Design review of an antibody Fv against a sigma-70 region 4 protein

One aspartate on a helical face of the target sat within reach of a lysine and two arginines of the starting antibody. The target was an RNA polymerase sigma-70 region 4 domain-containing protein from an Oscillospiraceae bacterium. All structures and binding outcomes here were computed, not measured in a laboratory.

Target sequence: MDFLEILTSAREAEHEVAAELEQVERLHRIMKNTGHSLAYAQALAENLAKFERELNDGVDRAVDAKREALKILSALSGDERAVLYQYFILAKEWRKIADEMFISERQIFNIRKKALARLDRHYNSAKAS

Starting Fv: VH: QVQLVESGGGLVKPGGSLRLSCAASGFDFSDDKMNWVRQAPGKGLEWVGRIRSKEHGGTTDHAAPVKGRFAISRDDSENTLYLQMNSLKTEDTAVYYCTTKLYYSYGGYVPNSFVWGQGTMVTVSS VL: DIQMTQSPSSLSASVGDRVTITCRAGQSVAPFLNWYQQKPGKAPKLLIYAADFLESGVPSRFSGSGSGTDFTLTISSLQREDFATYYCQQSYYPYSFGGGTKVEIK

Predicted complex (target, then binder):
């Protein structure tokens, strides 16, 4: 596995944090509106506290997953590391990475292909021999 | 009443060691992540490290300047956070604070609050 | 780690002035951005949490705004007791702080 599974888990954990964050942001907006009864305001505050704790725990899971993914990426350098870092650690989409690097998506996928092949040789070479 | 109180600061020579304590009261310490933050005289605030709750593995993380020299621990039975400082340097001179985010308070309602202690001064000098 | 760039580093203003302090994060931290006030010899005091929520007991002349990477603390009518240093802080992981803004009242 499992270098790709480790890398993918980091990206997935970041997406989970983003989703949890969106829920917390929604509750914050609801709480900023006026006109709530005291009981409703208290229930909103309790729900917000629960979701904020869940988000905080989710951030820790993402930190742990990213830390493991960064160990994997340490075998790379240059554009190979930069491309995979932006995708797996920063959770950017391939098109955005291409745009920010001023290259085509095709060039990004060529770099990705070379990077993944290098990781496969590095982390799976003992098995292949 | 929610309260954090730091203690154990003092004067120590370079290369020495010192152990800081942070006594917590008024909340469920065992469920919380705890942080140490420091402030050198006339300087800004700098995160030093944190410890997770036992439920989340009790793991610690430290800022690069202190990694390998400082160790954070907790005693949930005494509601106390510790900072063990070894191989102290003059640049470690600072007021040290413990701080945490609370999710609940009296009656289950505290929308968002970050609690800070008053700080304890550590001076590393010949 | 997330770099926090705070500006200005200091400012002078008169009582009654509108004061604006900005904070830029090296990556998105919205909404988890706090503002603190610190007076000499005291622990930091939380003013604003989650970018724009006023902490209990903080005067309504303080407000926060911003999203993504750019955040602002505003004091709508500066008072003598507002002489202090102000810090932004991201509360993601790990905590990091802006360099501070010293507000001097003339």
């Amino acid at each position: 596995m499992d270098f790709l599974e480790i890398l993918t888990s980091a990206r997935e954990a970041e997406h989970e944090v983003a989703a949890e964050l969106e829920q917390v942001e929604r509750l914050h907006r609801i709480m900023k509106n006026t006109g709530h009864s005291l009981a409703y305001a208290q229930a909103l505050a309790e729900n917000l506290a629960k979701f904020e704790r869940e988000l905080n725990d989710g951030v820790d899971r993402a930190v742990d997953a990213k830390r493991e993914a960064l160990k994997i990426l340490s075998a790379l350098s240059g554009d190979e590391r930069a491309v995979l870092y932006q995708y797996f650690i920063l959770a950017k989409e391939w098109r955005k990475i291409a745009d920010e690097m001023f290259i085509s998506e095709r060039q990004i996928f060529n770099i990705r292909k070379k990077a993944l092949a290098r990781l496969d040789r590095h982390y799976n070479s003992a098995k292949a021999s | 009443q929610v309260q954090l109180v730091e203690s154990g600061g003092g004067l120590v020579k370079p290369g020495g060691s010192l152990r800081l304590s942070c006594a917590a009261s008024g909340f469920d310490f065992s469920d919380d992540k705890m942080n140490w933050v420091r402030q050198a005289p006339g300087k800004g605030l700098e995160w030093v490290g944190r410890i997770r709750s036992k439920e989340h593995g009790g793991t610690t993380d430290h800022a690069a300047p202190v990694k390998g020299r400082f160790a954070i621990s907790r005693d949930d039975s005494e509601n106390t956070l510790y900072l063990q400082m070894n191989s102290l340097k003059t640049e470690d001179t600072a007021v040290y604070y413990c701080t945490t985010k609370l999710y609940y308070s009296y009656g289950g309602y505290v929308p968002n609050s970050f609690v800070w202690g008053q700080g304890t001064m550590v001076t590393v000098s010949s | 780690d997330i770099q926090m760039t705070q500006s200005p580093s200091s400012l002078s203003a008169s009582v009654g002035d509108r004061v604006t302090i900005t904070c830029r994060a090296g990556q998105s931290v919205a909404p988890f951005l706090n503002w603190y006030q610190q007076k000499p010899g005291k622990a930091p005091k939380l003013l604003i949490y989650a970018a724009d929520f006023l902490e209990s007991g903080v005067p309504s002349r303080f407000s926060g705004s911003g999203s993504g990477t750019d955040f602002t603390l505003t004091i709508s009518s500066l008072q003598r007791e507002d002489f202090a240093t102000y810090y932004c802080q991201q509360s993601y992981y790990p905590y990091s702080f802006g360099g501070g803004t010293k507000v001097e009242i003339k």

Numbering is sequential along each chain. Antibody residues are marked VH or VL, and unmarked residues belong to the target.

Variant 1 changed VH Arg52 to His, VL Asp52 to Gln and VL Phe53 to Tyr. The arginine had paired with Asp60 and Asp64, the aspartate had touched Lys32, and the phenylalanine had covered His28, Met31 and Lys32. Against the target, the variant was predicted to perform worse than the starting design. It could not be placed reliably, though lost charge pairing was a plausible cause.

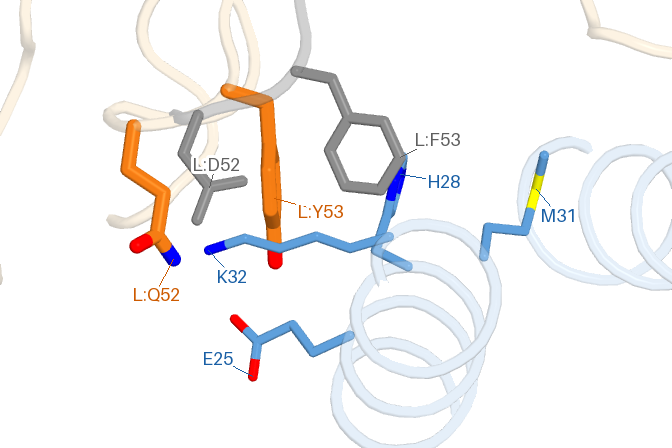
VL Phe53 to Tyr and VL Asp52 to Gln, with old side chains gray, new ones orange, and target Glu25, His28, Met31 and Lys32 blue. Only one of the repeated predictions is pictured each time, with dashes for its possible hydrogen bonds; the text counts only contacts that most of the models share.

Variant 2 changed VH Ser105 to Asp, VH Tyr106 to Ser and VH Val110 to Ser, all CDR-H3 positions without lasting target contacts. Together they favored predicted binding, and this became the current lead. The first two only grazed Glu46, while elsewhere VL Ser91 gained a backbone hydrogen bond with Asn56 and VL Tyr93 met Asp60. The substituted residues' own contacts did not explain the gain.

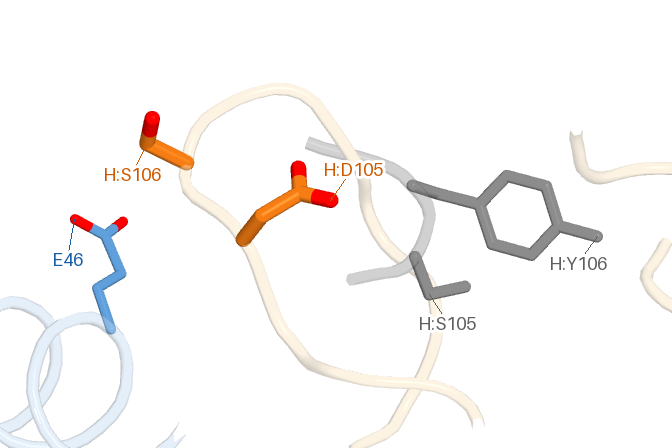
VH Ser105 to Asp and VH Tyr106 to Ser near target Glu46, with the old binder overlaid on the new pose.

Variant 3 changed VH Asp32, salt-bridged to Arg53, to Leu, and VL Phe53, lying against His28, Met31 and Lys32, to Ile. The modelled complex seemed more loosely bound than the current lead. The pose shifted, the leucine found no stable partner, and the isoleucine reached only His28. Losing the broad aromatic face may have contributed.

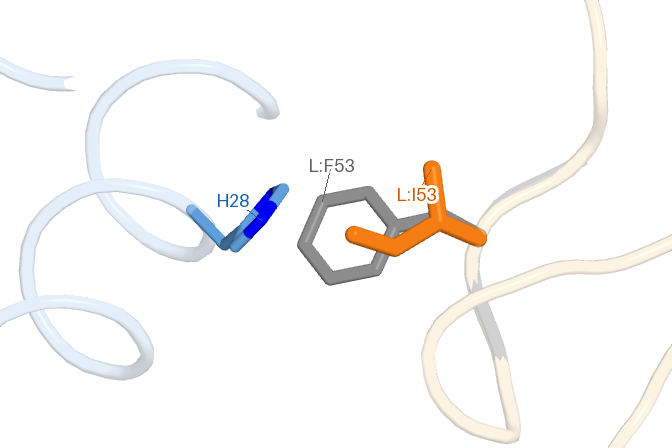
VL Phe53 to Ile near target His28, with the old binder overlaid on the new pose.

Variant 4 changed VH Lys33 to Gln, VH Arg50 to Asn and VL Phe32 to Gln. The lysine had bonded with Asn56, Asp57 and Asp60, the arginine had paired with Asp60, and the ring had rested on Leu55 and Asn56. By prediction, the variant probably bound far less strongly than the current lead. No dependable pose emerged, perhaps because two positive charges facing the acidic patch were gone.

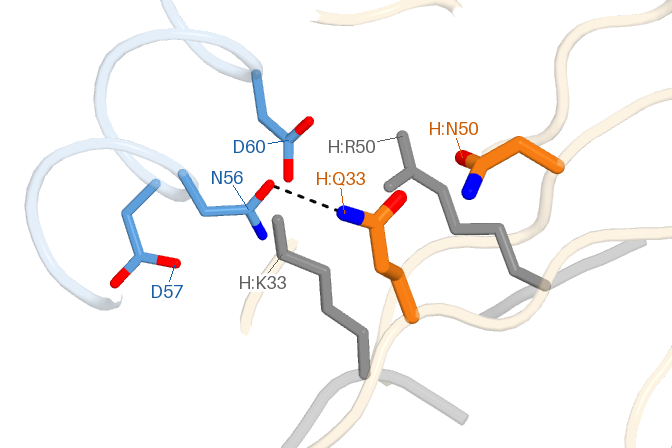
VH Lys33 to Gln and VH Arg50 to Asn, with target Asn56, Asp57 and Asp60.

Variant 5 changed VH Arg52 to Ala, VL Pro31 to His and VL Phe53 to Leu. The arginine had bridged Asp60 and Asp64, the proline had brushed Leu21, Val24, His28 and Leu55, and the phenylalanine had covered His28, Met31 and Lys32. Computed performance was far worse than the current lead's. The histidine engaged His28 and Glu52, but the alanine lost contact and the leucine only skimmed Met31 and Lys32. Those losses probably outweighed the gain.

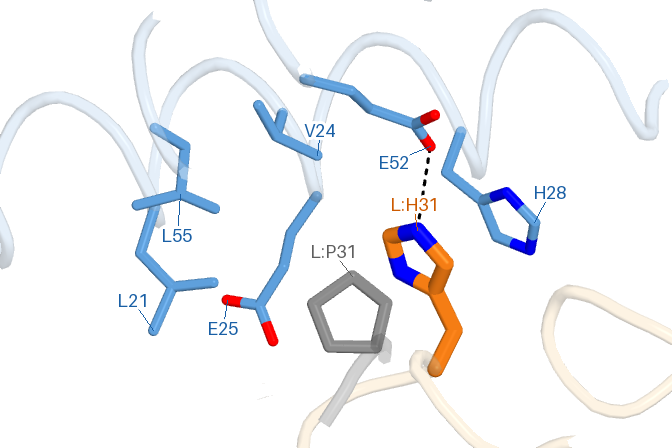
VL Pro31 to His, with target Leu21, Val24, Glu25, His28, Glu52 and Leu55.

Variant 6 changed VH Asp32 to Tyr and VL Tyr93 to His. The aspartate had paired with Arg53, while the CDR-L3 tyrosine had touched Val59, Asp60 and Val63 and hydrogen-bonded to Arg67. The pair favored binding in the model and joined the current lead. VH Tyr32 lay against Arg53, VL His93 kept Asp60 and Val63, and VH Ser106 gained a hydrogen bond to Glu46. Salt bridges were also lost, so the reason for the gain remained unclear.

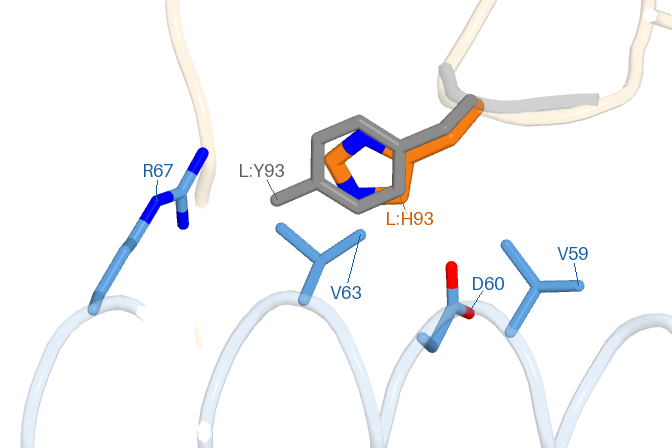
VL Tyr93 to His, with target Val59, Asp60, Val63 and Arg67.

Variant 7 changed VH Arg52, then touching Asp60 and paired with Asp64, to Lys, and VH Asn112, just reaching Ala49 and Glu52, to Ile. The predicted complex seemed looser than the current lead. The lysine kept the arginine's contacts and the isoleucine met Glu52, but VH Tyr104 and VH Ser106 lost interactions with Glu46. A nonpolar group against a carboxylate may have been costly.

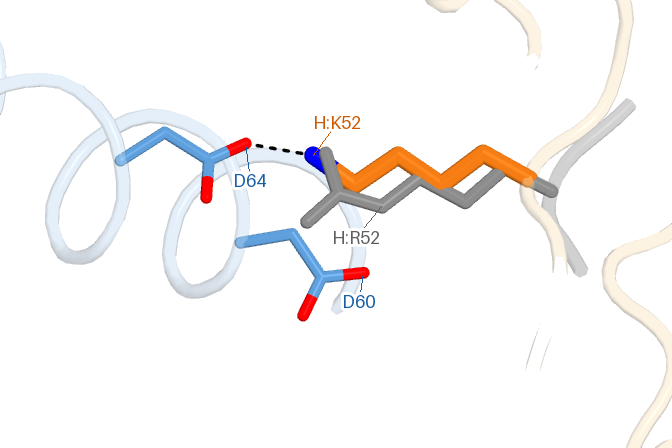
VH Arg52 to Lys, with target Asp60 and Asp64.

Variant 8 changed VH Tyr103, which lay across Ala49, Glu52 and Arg53, to Lys, and VL Pro31, which touched His28 and Leu55, to Leu. It was expected to bind far less strongly than the current lead. Its placement was uncertain, but trading a ring for a positive charge beside Arg53 was a likely liability.

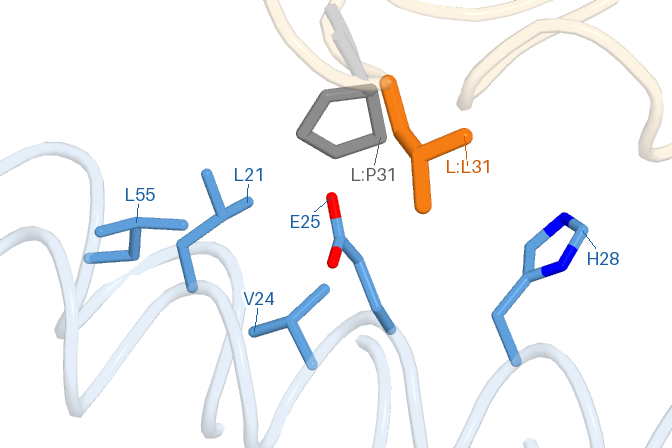
VL Pro31 to Leu, with target Leu21, Val24, Glu25, His28 and Leu55.

Variant 9 changed VL Pro31, against His28 and Leu55, to Ile, and VL Pro94, which had no regular contact, to Leu. It performed better in prediction and became the current lead. The isoleucine touched His28, and the leucine still had no partner. Salt bridges returned from VH Arg52 to Asp60 and from VH Lys101 to Glu52, although VL lost contacts with Asn56 and Asp60. Removing the prolines may have let the loops settle differently.

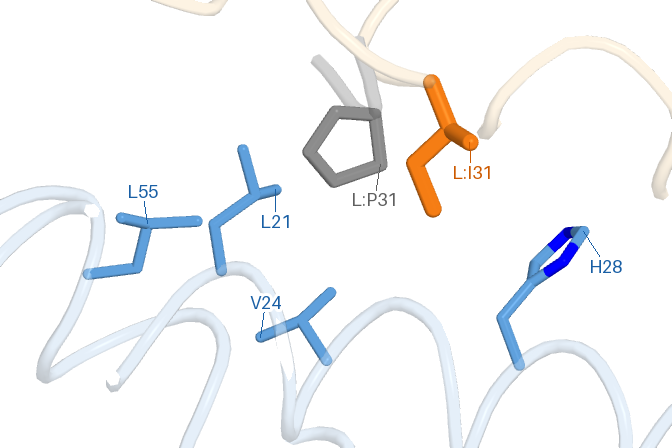
VL Pro31 to Ile, with target Leu21, Val24, His28 and Leu55.

Variant 10 changed VH Arg52 to Asn, VH Asp105 to Asn and VL Phe32 to Ile. The arginine had bridged Asp60 and Asp64, the aspartate had sat near the like-charged Glu46, and the ring had touched Val24 and Leu55. The substitutions disfavored predicted binding relative to the current lead. VH Asn52 scarcely reached Asp60, VH Asn105 had no partner, and VL Ile32 kept only Leu55. Any relief of repulsion apparently failed to repay the lost contacts.

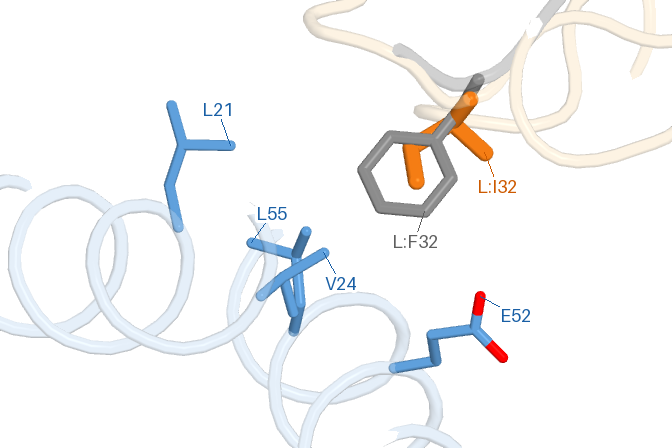
VL Phe32 to Ile, with target Leu21, Val24, Glu52 and Leu55.

Variant 11 changed VH Arg52, the partner of Asp60 and Asp64, to Asn, and VL Tyr92, resting on Val59, to Asp. The computed complex seemed far more loosely bound than the current lead and had no trustworthy pose. Removing a positive charge while adding a negative one beside a nonpolar residue probably suited this surface poorly.

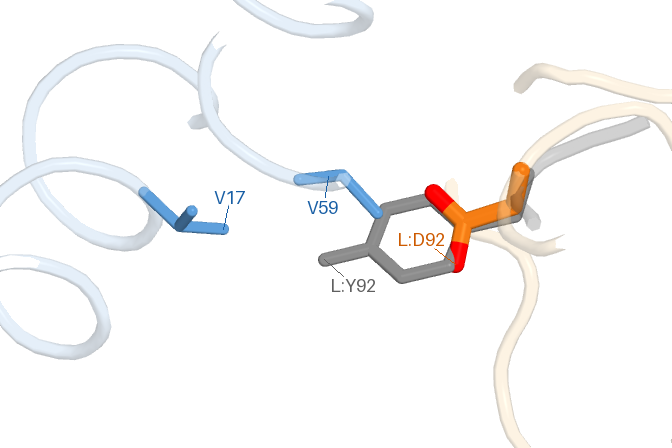
VL Tyr92 to Asp, with target Val17 and Val59.

Variant 12 changed VH Arg52 to Val, VH Tyr103 to Lys and VH Asp105 to Glu. The arginine had held Asp60 and Asp64, the tyrosine had covered Ala49, Glu52 and Arg53, and the aspartate had bordered Glu46. As modelled, the variant probably bound much less strongly than the current lead. The valine and glutamate made no lasting contacts, and the lysine pressed against the positive Arg53. Repulsion there may have compounded the lost salt bridges.

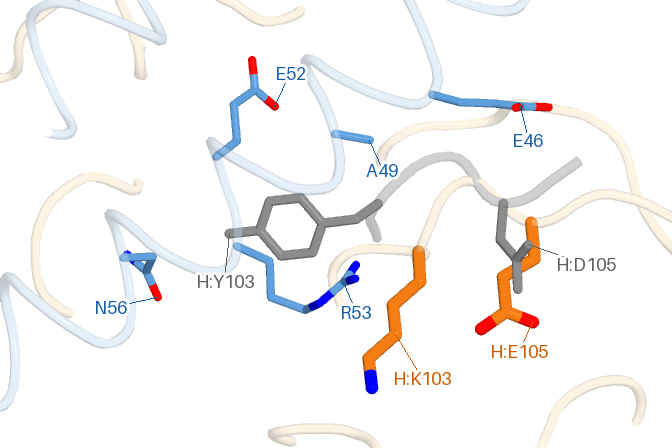
VH Tyr103 to Lys and VH Asp105 to Glu, with target Glu46, Ala49, Glu52, Arg53 and Asn56.

Variant 13 changed VH Arg50 to Asn, VH Tyr104 to Glu and VL Phe53 to Leu. The arginine had paired with Asp60, the tyrosine had touched Ala45 and Glu46, and the phenylalanine had covered His28, Met31 and Lys32. The variant was predicted to perform worse than the current lead. The asparagine lost Asp60, as did VH Lys33, the glutamate crowded the like-charged Glu46, and the leucine missed Lys32. Any of these could have contributed.

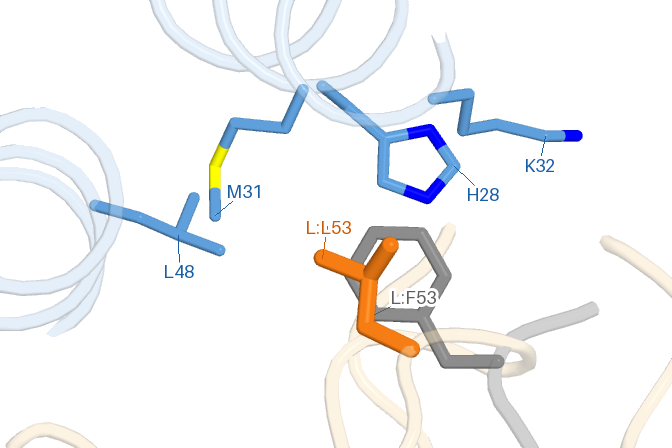
VL Phe53 to Leu, with target His28, Met31, Lys32 and Leu48.

Variant 14 changed VH Arg50, paired with Asp60, to His, and VL His93, against Val59 and Val63, back to Tyr. Compared with the current lead, the pair strongly disfavored computed binding, and no reliable pose was found. A shorter, mostly neutral histidine was probably a poor partner for Asp60, though the reversion may also have mattered.

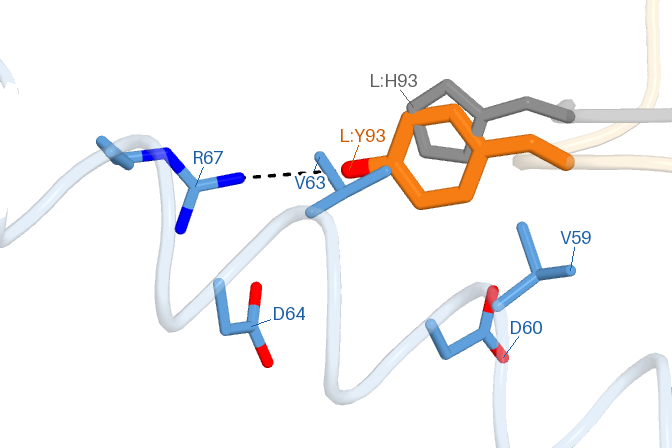
VL His93 to Tyr, with target Val59, Asp60, Val63, Asp64 and Arg67.

Variant 15 changed VH Tyr103, across Ala49, Glu52 and Arg53, to Phe, and VL Ile31, against His28, to Thr. The modelled complex seemed far looser than the current lead. The pose moved, with the phenylalanine on Glu52 and Asn56, the threonine hydrogen-bonded to Glu25, and CDR-H1 contacts with Arg53 lost. Either small change could have prompted the shift.

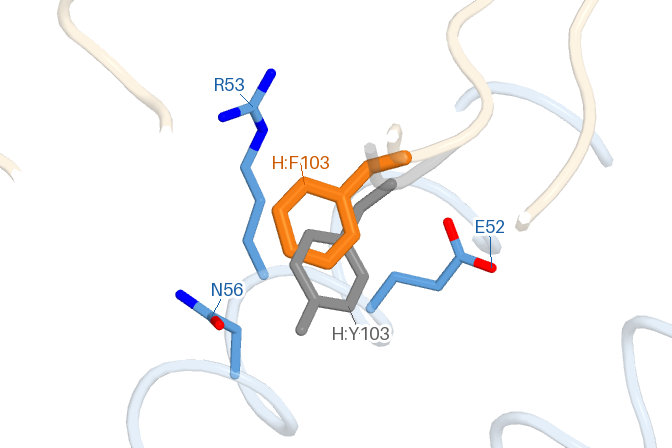
VH Tyr103 to Phe near target Glu52, Arg53 and Asn56, with the old binder overlaid on the new pose.

Variant 16 changed VH Tyr32, against Arg53, to Ser, and VL Ile31, against His28, to Val. It was predicted to bind about as strongly as the current lead, which was retained. The valine kept His28 while the serine lost Arg53, and VL Phe32 gained Glu52. The tyrosine's contact therefore seemed dispensable.

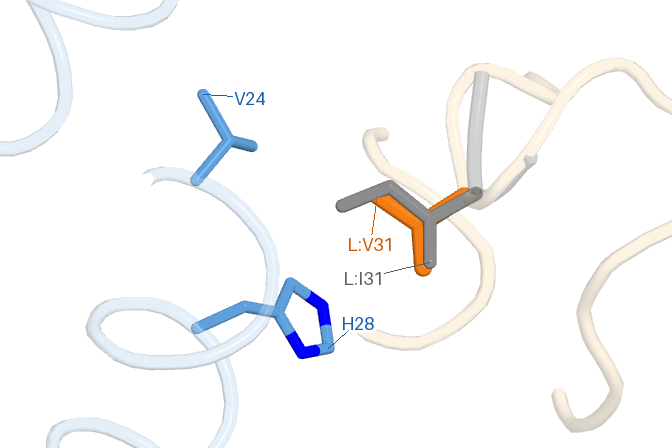
VL Ile31 to Val, with target Val24 and His28.

The best design was variant 9, predicted to bind far better than the start, with a confidently modelled interface. It carried VH Asp32 to Tyr, VH Ser105 to Asp, VH Tyr106 to Ser, VH Val110 to Ser, VL Pro31 to Ile, VL Tyr93 to His and VL Pro94 to Leu.

Final Fv: VH: QVQLVESGGGLVKPGGSLRLSCAASGFDFSDYKMNWVRQAPGKGLEWVGRIRSKEHGGTTDHAAPVKGRFAISRDDSENTLYLQMNSLKTEDTAVYYCTTKLYYDSGGYSPNSFVWGQGTMVTVSS VL: DIQMTQSPSSLSASVGDRVTITCRAGQSVAIFLNWYQQKPGKAPKLLIYAADFLESGVPSRFSGSGSGTDFTLTISSLQREDFATYYCQQSYHLYSFGGGTKVEIK

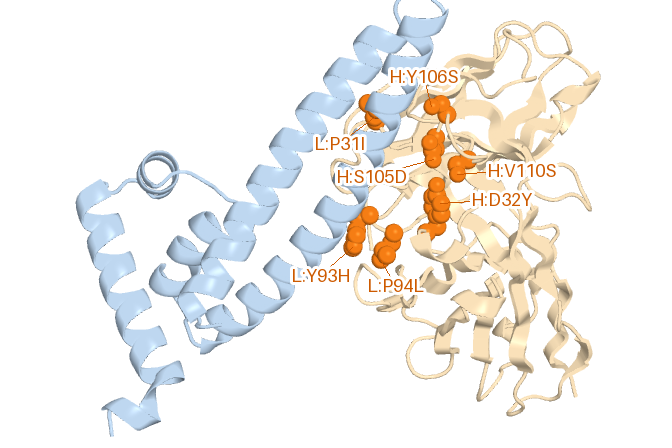
The final complex, with the target pale blue, the binder pale orange, and side chains that differ from the start as orange spheres.

Because substitutions always came in groups, preferences at single positions remained inferences. The predictions favored positive charge facing the target's acids: VH Lys33, VH Arg50 and VH Arg52 around Asp57, Asp60 and Asp64, with the untested VH Lys101 at Glu52. Every variant replacing one of the first three fared worse, even with lysine at VH 52. They also favored keeping aromatic rings against the helices: VH Tyr103 at Ala49, Glu52 and Arg53, VH Tyr104 at Ala45 and Glu46, VL Phe32 at Val24 and Leu55, VL Phe53 at His28, Met31 and Lys32, and VL Tyr92 at Val59. Isoleucine or valine suited VL 31, histidine suited VL 93, and VH 32 appeared tolerant. The predictions disfavored designs that neutralized the basic cluster, traded those rings for aliphatic or charged side chains, or put lysine at VH 103 beside Arg53.